An arginine near the end of the target's chain marked one end of our site, with a set of strands running alongside it, lined with oily side chains and flanked by helices. The target was a site-specific, adenine-specific DNA methyltransferase from Clostridia, or possibly one domain of it.

Here is the target's sequence: MCAQKLSFDYAHILHTVRIVHNAHSVHRSRVQKGKSCDCINFVRATDPACGMGGFLLAAYEHMKRQSKDIEKQKFLKNHALFGADNTALVVTLASMNLYLHDIGVNKSPIAYQDSLIDTSDKMYKVILANPPFGTRPQGSVEVAANRPEFVKTSDNKVNFLQHIMSIVKTGGRVGVVLPDSVLTDTGATAQVREKLLKDFNLHTILRKTWRIL

And here is the 93-residue minibinder we started from: DDDDDDRRLELGFRKYTPEELERRRKVRAALVRELQKAAPAAVKFSRTDGDFEVDLENGKVVDADTGEPLDDTAFLRRVLALAKRIAAYRRAA

This is the structural model for those sequences.
Amino acid sequence: MCAQKLSFDYAHILHTVRIVHNAHSVHRSRVQKGKSCDCINFVRATDPACGMGGFLLAAYEHMKRQSKDIEKQKFLKNHALFGADNTALVVTLASMNLYLHDIGVNKSPIAYQDSLIDTSDKMYKVILANPPFGTRPQGSVEVAANRPEFVKTSDNKVNFLQHIMSIVKTGGRVGVVLPDSVLTDTGATAQVREKLLKDFNLHTILRKTWRIL
Amino acid sequence: DDDDDDRRLELGFRKYTPEELERRRKVRAALVRELQKAAPAAVKFSRTDGDFEVDLENGKVVDADTGEPLDDTAFLRRVLALAKRIAAYRRAA
């Protein structure tokens, strides 16, 4: 595996976590003086395409550094982090990765499910994701049948963006990795982009610059 | 598509609250009312990058070419373009 690609993935995960943290901190600075900032405490975060749990572990480490409070640490380990992946082996490995960090010791927070098809009423204050790109077999038909509110497309990145937008709580925050075509493509992507800009404050756009050594 | 990996963006966004959405709506309505007060000279603007018209009867803002209503983002972008032209005119005067 290329060392440059590994460094990009790790730095990218850390940047995405910091983007969500920075937006959260700005919102907290608007909170009335003299109050504890409860909007940071007991926050639920999810990665609906978690893979091996990289974003969740990075979020765990970041949030762990933010407080020494024993009750906040218990909540962080047991109730704060959730993930999903549609591959059973990946779910097992992600659950093991979290278990090795004492996260979800009693019950794994990682669900084996297809986030684009399996419906849920759960909403989250924080979402971190690096969703799969490309297309899925029978994707547009299957997703359209289960998510009639979505703009119809077979493009995984666009369907995951729509899913992420559908599970964010009011005032909630998202850090997501997407190809730059999400900003420039026409058709279904453009329709979803318009919905994003209408309902969400798109406050951060960071571009990786390819480095030549 | 290996090129997608090399051209990735980190996007950060926050879902507006109902209060923020209502504030955005009120700002747009206030801007329309001010344009209506400026009346005949402000009904149509130059065709630089998305001109708009104010429907004085309904207080709505529409695309000058299509007649379709503008959403808040498109409206704000065109208002900012107008503000830049007004500032340039005042400096030249």
């Amino acid at each position: 595996m290329c060392a440059q690609k590994l460094s990009f993935d790790y730095a990218h995960i850390l940047h995405t976590v910091r983007i969500v943290h920075n937006a959260h901190s700005v919102h907290r600075s608007r909170v009335q003086k003299g109050k504890s900032c409860d909007c940071i405490n007991f926050v639920r975060a999810t990665d609906p395409a978690c893979g091996m749990g990289g974003f969740l572990l990075a979020a765990y480490e970041h949030m762990k550094r933010q407080s020494k409070d024993i009750e906040k640490q218990k909540f962080l380990k047991n109730h704060a982090l959730f993930g999903a992946d549609n591959t059973a082996l990946v779910v097992t490995l992600a659950s093991m990765n979290l278990y090795l960090h004492d996260i979800g010791v009693n019950k794994s927070p990682i669900a084996y499910q297809d986030s684009l098809i399996d419906t849920s009423d759960k909403m989250y204050k924080v979402i971190l994701a690096n969703p799969p790109f490309g297309t899925r077999p029978q994707g547009s038909v299957e997703v359209a049948a289960n998510r009639p509110e979505f703009v119809k497309t077979s493009d995984n990145k666009v369907n995951f963006l729509q899913h992420i937008m559908s599970i964010v709580k009011t005032g909630g925050r998202v850090g997501v990795v997407l190809p730059d075509s999400v900003l420039t493509d026409t058709g279904a992507t453009a329709q979803v982009r318009e919905k994003l800009l209408k309902d969400f404050n798109l406050h951060t756009i960071l571009r990786k610059t390819w480095r030549i050594l | 598509d290996d090129d997608d990996d090399d051209r990735r963006l980190e996007l950060g966004f926050r879902k507006y609250t109902p209060e923020e959405l209502e504030r955005r709506r009120k700002v747009r309505a206030a801007l329309v009312r001010e344009l209506q007060k400026a009346a005949p000279a402000a009904v149509k603007f130059s065709r630089t990058d998305g001109d708009f018209e104010v429907d004085l009867e309904n207080g709505k803002v529409v695309d000058a070419d299509t007649g379709e209503p503008l959403d808040d983002t498109a409206f704000l972008r065109r208002v900012l373009a107008l503000a830049k032209r007004i500032a340039a005119y005042r400096r030249a005067a």

That arginine was the target's R207. The binder laid its first strand, R8 to K15, between target strands, hydrogen bonding backbone to backbone on both sides. Every structure and outcome you will meet was predicted by a model, and none was measured in an assay. A script chose the mutations, always in the binder, and each design was compared with the current lead, initially the starting sequence.

We began with R8T and L11Q, and the predicted verdict was destabilizing for binding. Binder R8 had rested against target F133 and V177, and L11 against target I205. The model could not place the new design reliably. A polar glutamine plausibly suited that oily spot poorly, but either mutation could have been responsible.

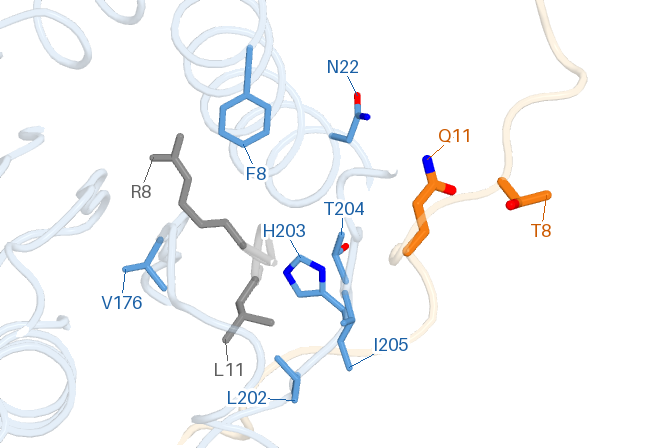
R8T and L11Q, laid onto the earlier pose near target V176 and I205, with old side chains gray, new ones orange and target residues blue. In every panel, a dashed line is a polar contact in that particular model; the description keeps to bonds found in a majority of the models.

With Y16L and E20Y, one would have expected weaker binding. Binder Y16 had spread across target K198 to N201, and E20 had formed a salt bridge with target R30. Leucine offered less surface and tyrosine no charge, though without a trustworthy structure those explanations remained guesses.

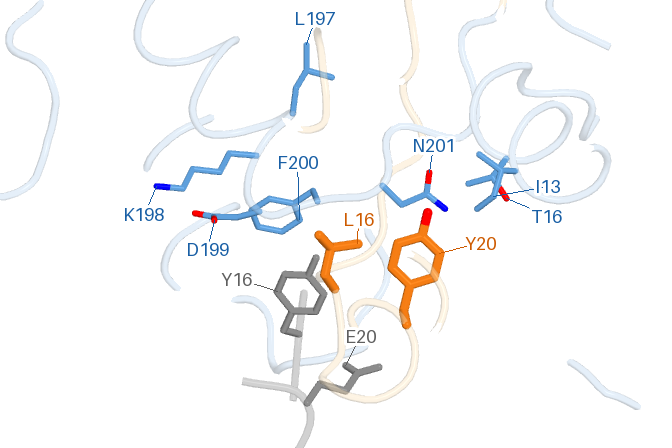
Y16L and E20Y, shown with target L197 to N201.

D4L with K15Q probably impaired binding. Binder D4 had touched target F133 and P179, while K15 had lain along target V168, T170 and F200, hydrogen bonding to the backbone of V168. Glutamine may have lacked the reach, but this design's placement was also too uncertain to tell.

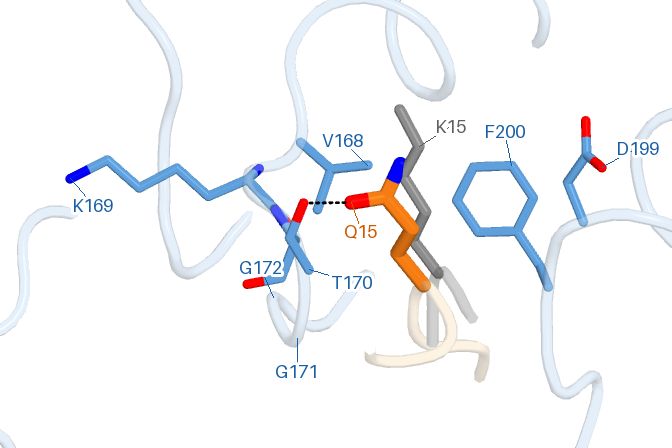
K15Q beside target V168, T170 and F200.

Swapped into the current lead, E10V, G12V and N58R greatly boosted predicted binding. Binder V10 gave up glutamate's hydrogen bonds to target H12 and H15 and nestled against T16, G175 and L206. Glycine 12 had offered only backbone bonds; valine kept them and reached target I19, V20, H203 and T204. Position 58 had no lasting contact, and the binder settled somewhat differently.

Valine favors strands and buries oily surface, so the two valines seemed the likely cause. All three mutations were carried forward.

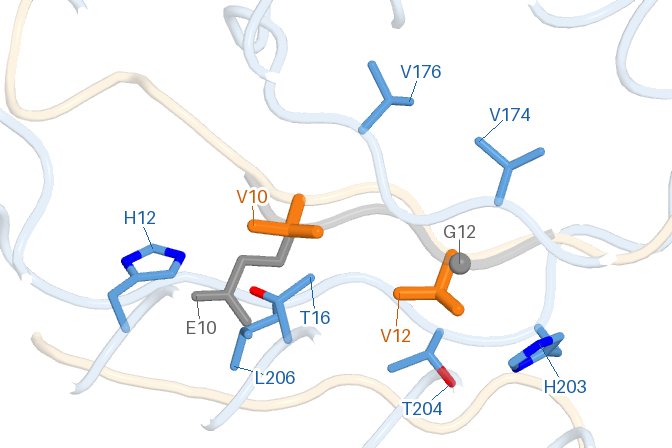
E10V and G12V among target T16, H203, T204 and L206.

When we assessed V12G with A42H, the design was predicted to bind far less strongly than the current lead. Binder position 12 kept its backbone bonds but lost its side-chain contacts, including target I19 and V20. Position 42 stayed clear of the target, which pointed toward the missing valine without isolating it.

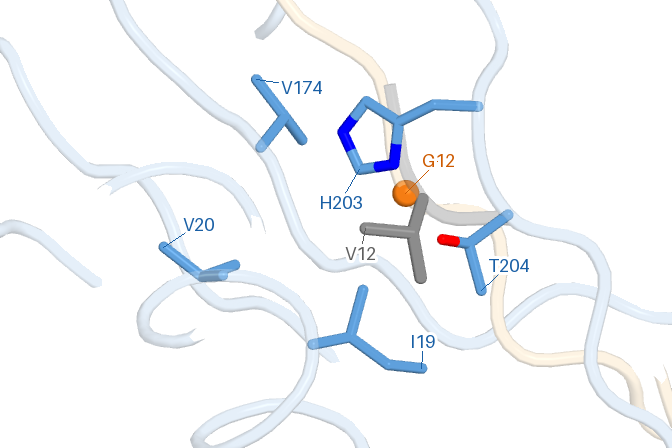
V12G near target I19, V20 and T204.

For R14I, K15T and R47K, the model returned greatly impaired binding. Binder I14 escaped arginine's like-charge encounter with target R173 and reached H24 and S25. T15 lost the hydrogen bond to target V168 but made others nearby, and K47 lost a faint touch on target R207. The binder moved, and its R7 lost a salt bridge to target D180. New contacts evidently did not guarantee a gain.

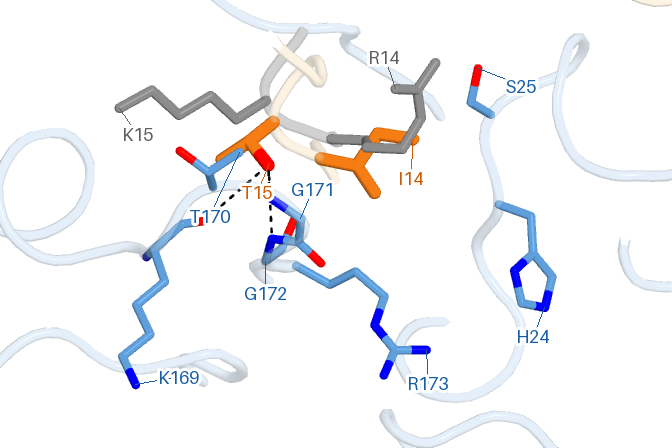
R14I and K15T with target H24, S25 and K169 to R173.

Next came L9F with V12G, judged strongly destabilizing for predicted binding. Binder F9 kept leucine's contacts with target D180, I205 and R207 and added L183, while G12 again abandoned target I19 and V20. Since glycine had already accompanied a large loss, we could conclude little about phenylalanine.

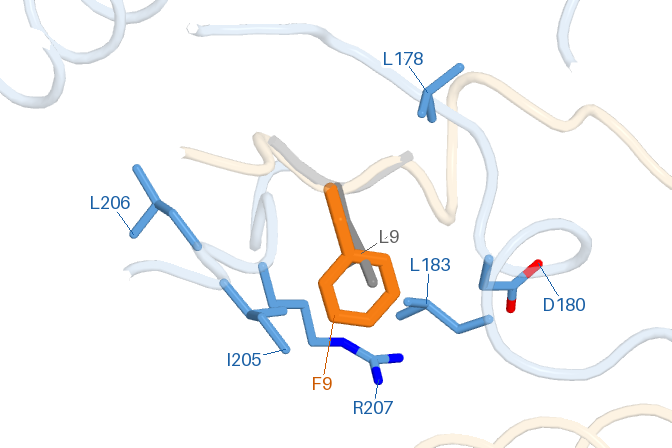
L9F among target D180, L183, I205 and R207.

With V43M and R90H, one would have expected tighter binding. Binder V43, in the first helix, had touched target L183, and the longer, flexible methionine also reached I205. H90 surrendered arginine's hydrogen bonds to target N201 and L202. The added hydrophobic contact was a plausible explanation, though neither mutation was tried alone. Both joined the current lead.

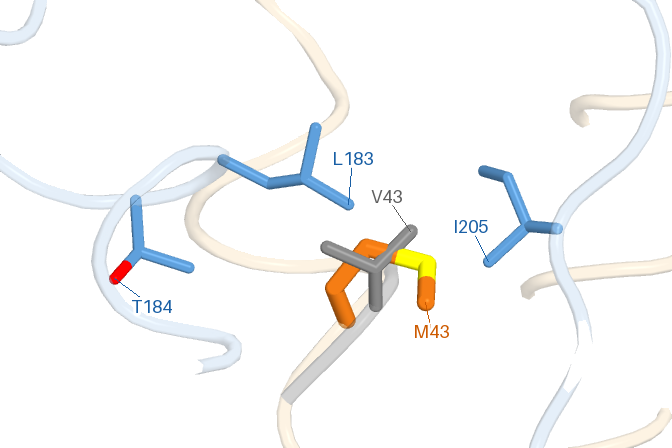
V43M beside target L183, T184 and I205.

S46E with L56W probably impaired binding severely. Binder E46 lost serine's hydrogen bond to target R207, and nearby G50 lost its own. W56 still touched target L202 and H203, but leucine's backbone pairing with H203 was gone. Bulkier side chains may have disturbed both binder loops.

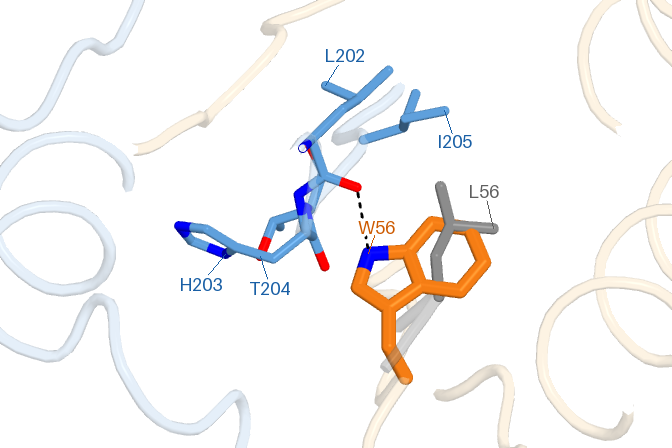
L56W alongside target L202 to I205.

Introduced into the current lead, F13K and R14H sharply reduced predicted binding. Binder F13 had filled a hydrophobic pocket of target L161, V174, V176, L196, F200 and L202, and R14 had lain against target G171 and R173. No dependable structure emerged. Burying lysine's charge there would be costly, although the histidine may have contributed.

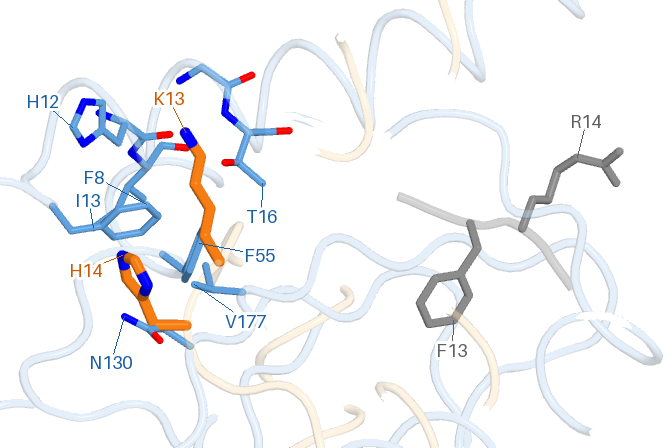
F13K and R14H, laid onto the earlier pose, with target H12, T16, F55 and V177 drawn.

We then assessed V10W, M43Y and V54M, and this design was modelled as binding far less strongly than the current lead. Binder W10 extended beyond valine's contacts to target H12, I13, F55 and V177. Y43 still touched target L183 and I205, and M54 still touched I205. Binder G50 lost its bond to target R207. Crowding was conceivable, but the contacts did not explain so large a drop.

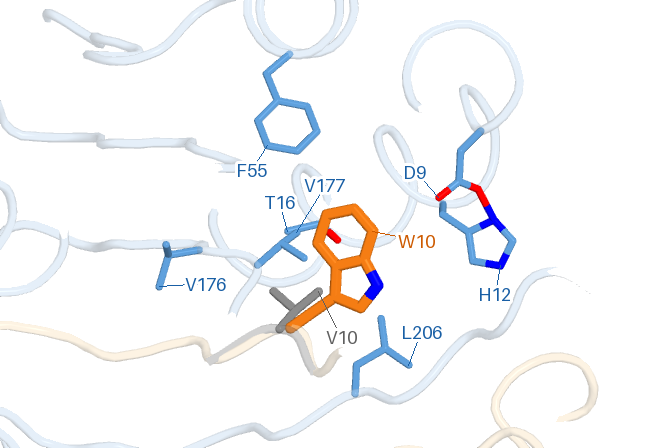
V10W near target H12, T16, F55 and L206.

The model's answer for D3F and L56V was greatly impaired binding. Binder position 3 had no stable contact before or after. V56 lost leucine's hold on target L202 and H203, backbone bond included. Like tryptophan, valine failed to keep that pairing, suggesting that leucine's shape mattered.

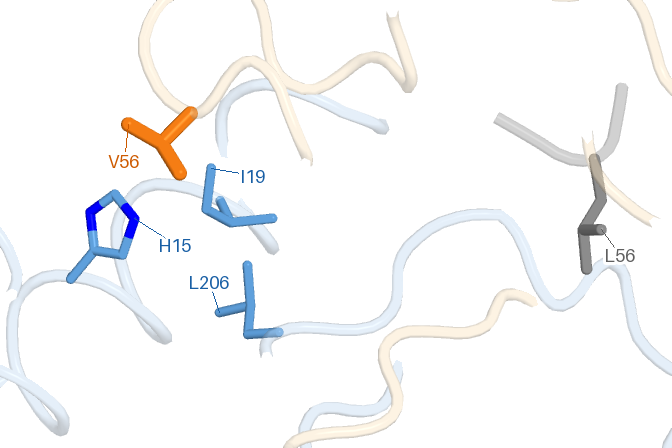
L56V, with the old binder laid onto the new pose and target H15, I19 and L206 drawn.

For L9P, V12Y and F52D, the predicted verdict was destabilizing. Binder P9 lost leucine's contacts with target I205 and R207, lying against L178 to D180 instead. Y12 still covered target I19 and V20 and added a hydrogen bond to T16, while D52 kept phenylalanine's backbone pairing with target R207. Proline, usually awkward in a strand, was one suspect among three.

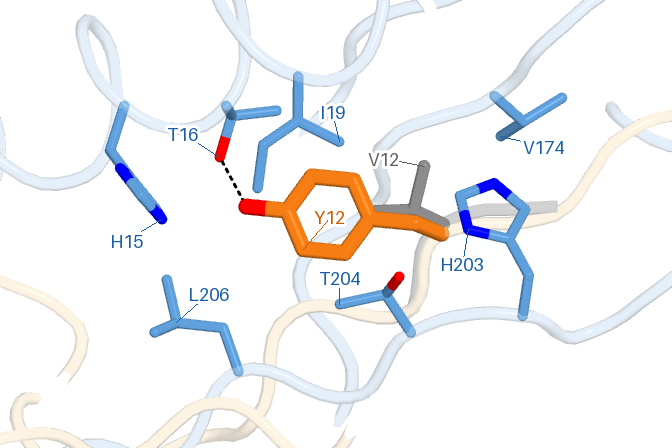
V12Y beside target T16, I19 and T204.

With K15R and E53L, one would have expected binding about as tight as the current lead's. Binder R15 preserved lysine's contacts and added target K169, and L53 touched target T204 as glutamate had. Another long, positive side chain seemed acceptable at position 15, but neither mutation was kept.

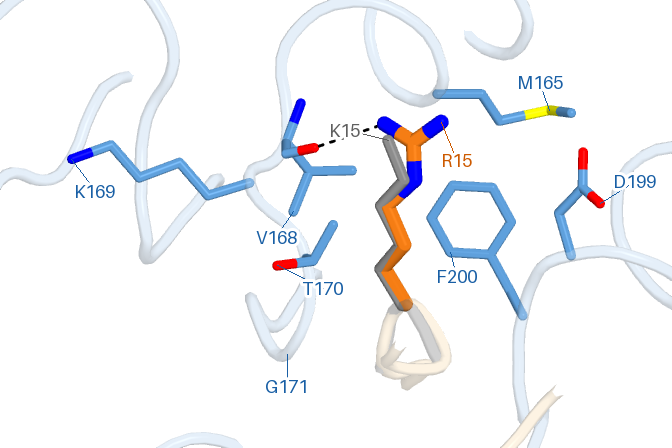
K15R along target V168, K169, T170 and F200.

L9E with T17S probably weakened binding. Binder E9 gained a salt bridge with target R207, but put a negative charge beside target D180, where leucine had been neutral. Binder R7 lost its hold on D180, and D6 its bond to R207. Position 17 only grazed the target either way, so the costs of that new charge likely outweighed the salt bridge.

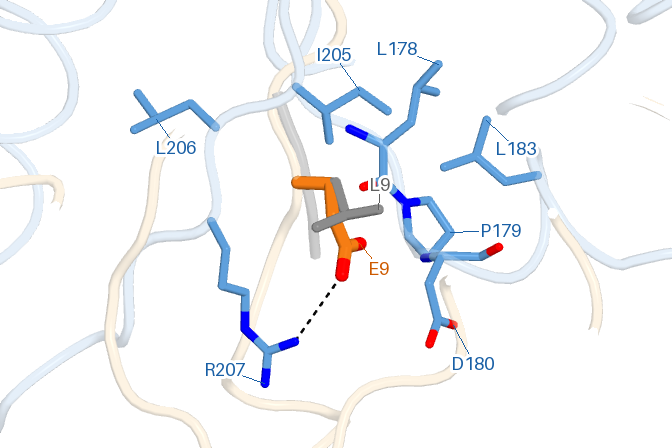
L9E with target D180, I205 and R207.

Placed in the current lead, R8E, V12G and Y16R greatly impaired predicted binding. Binder E8 kept target F133 and V177 and added a hydrogen bond to H12. R16 traded some of tyrosine's packing for bonds to the target backbone at L197, K198 and F200. The binder was repositioned, and G12 once more left target I19 and V20 uncovered, as in the earlier large losses with glycine.

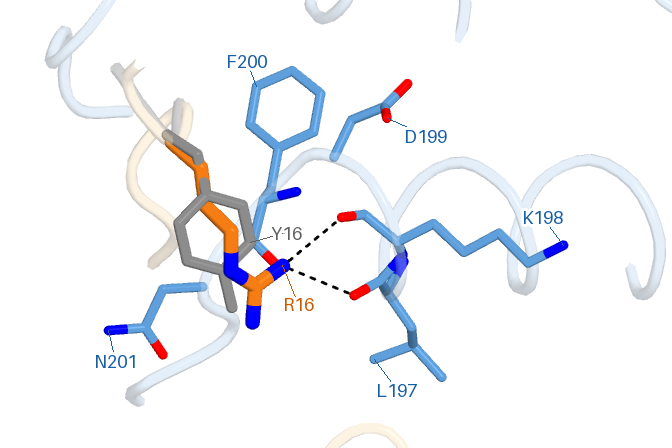
Y16R beside target L197 to N201.

Assessing D5E with D65M, we found a design predicted to bind about as strongly as the current lead. Binder position 5 exchanged a glancing contact with target K5 for one with W210. M65 lost aspartate's salt bridge to target K208, apparently at little cost, and the lead stayed unchanged.

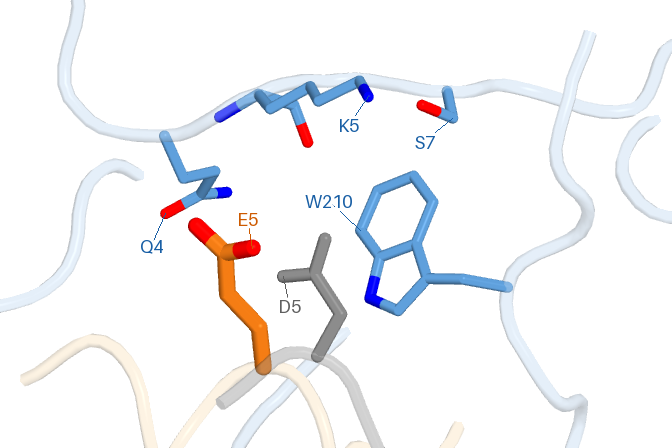
D5E near target K5 and W210.

The best design overall therefore carried E10V, G12V, V43M, N58R and R90H. It was predicted to bind far better than the start, with a confidently modelled interface.

Here is its sequence: DDDDDDRRLVLVFRKYTPEELERRRKVRAALVRELQKAAPAAMKFSRTDGDFEVDLERGKVVDADTGEPLDDTAFLRRVLALAKRIAAYHRAA

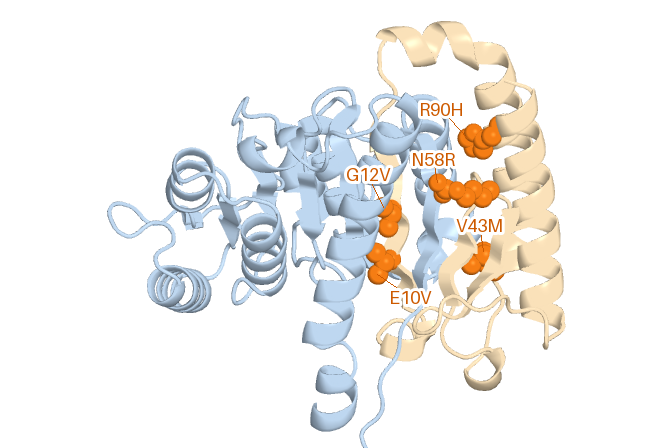
The final complex, with the target pale blue, the binder pale orange and side chains that differ from the start as orange spheres.

So what did this target want? The predictions favored a binder strand paired on both edges, with a hydrophobic core: leucines at 9 and 11 near target I205, valine at 10 against target L206, valine at 12 covering target I19 and V20, and phenylalanine at 13 in the oily pocket. Lysine or arginine suited position 15, and the best design retained R14 and Y16.

Beyond that strand, they favored methionine at binder position 43 reaching target L183 and I205, leucine at 56 against target L202 and H203, and loops whose backbones held target R207.

They argued against glycine at 12, charge at 9 or 13, proline in the strand, and resizing L56. Because mutations always came in groups, each preference remained an inference, and the most consistently supported was to give binder position 12 a side chain that covered target I19 and V20.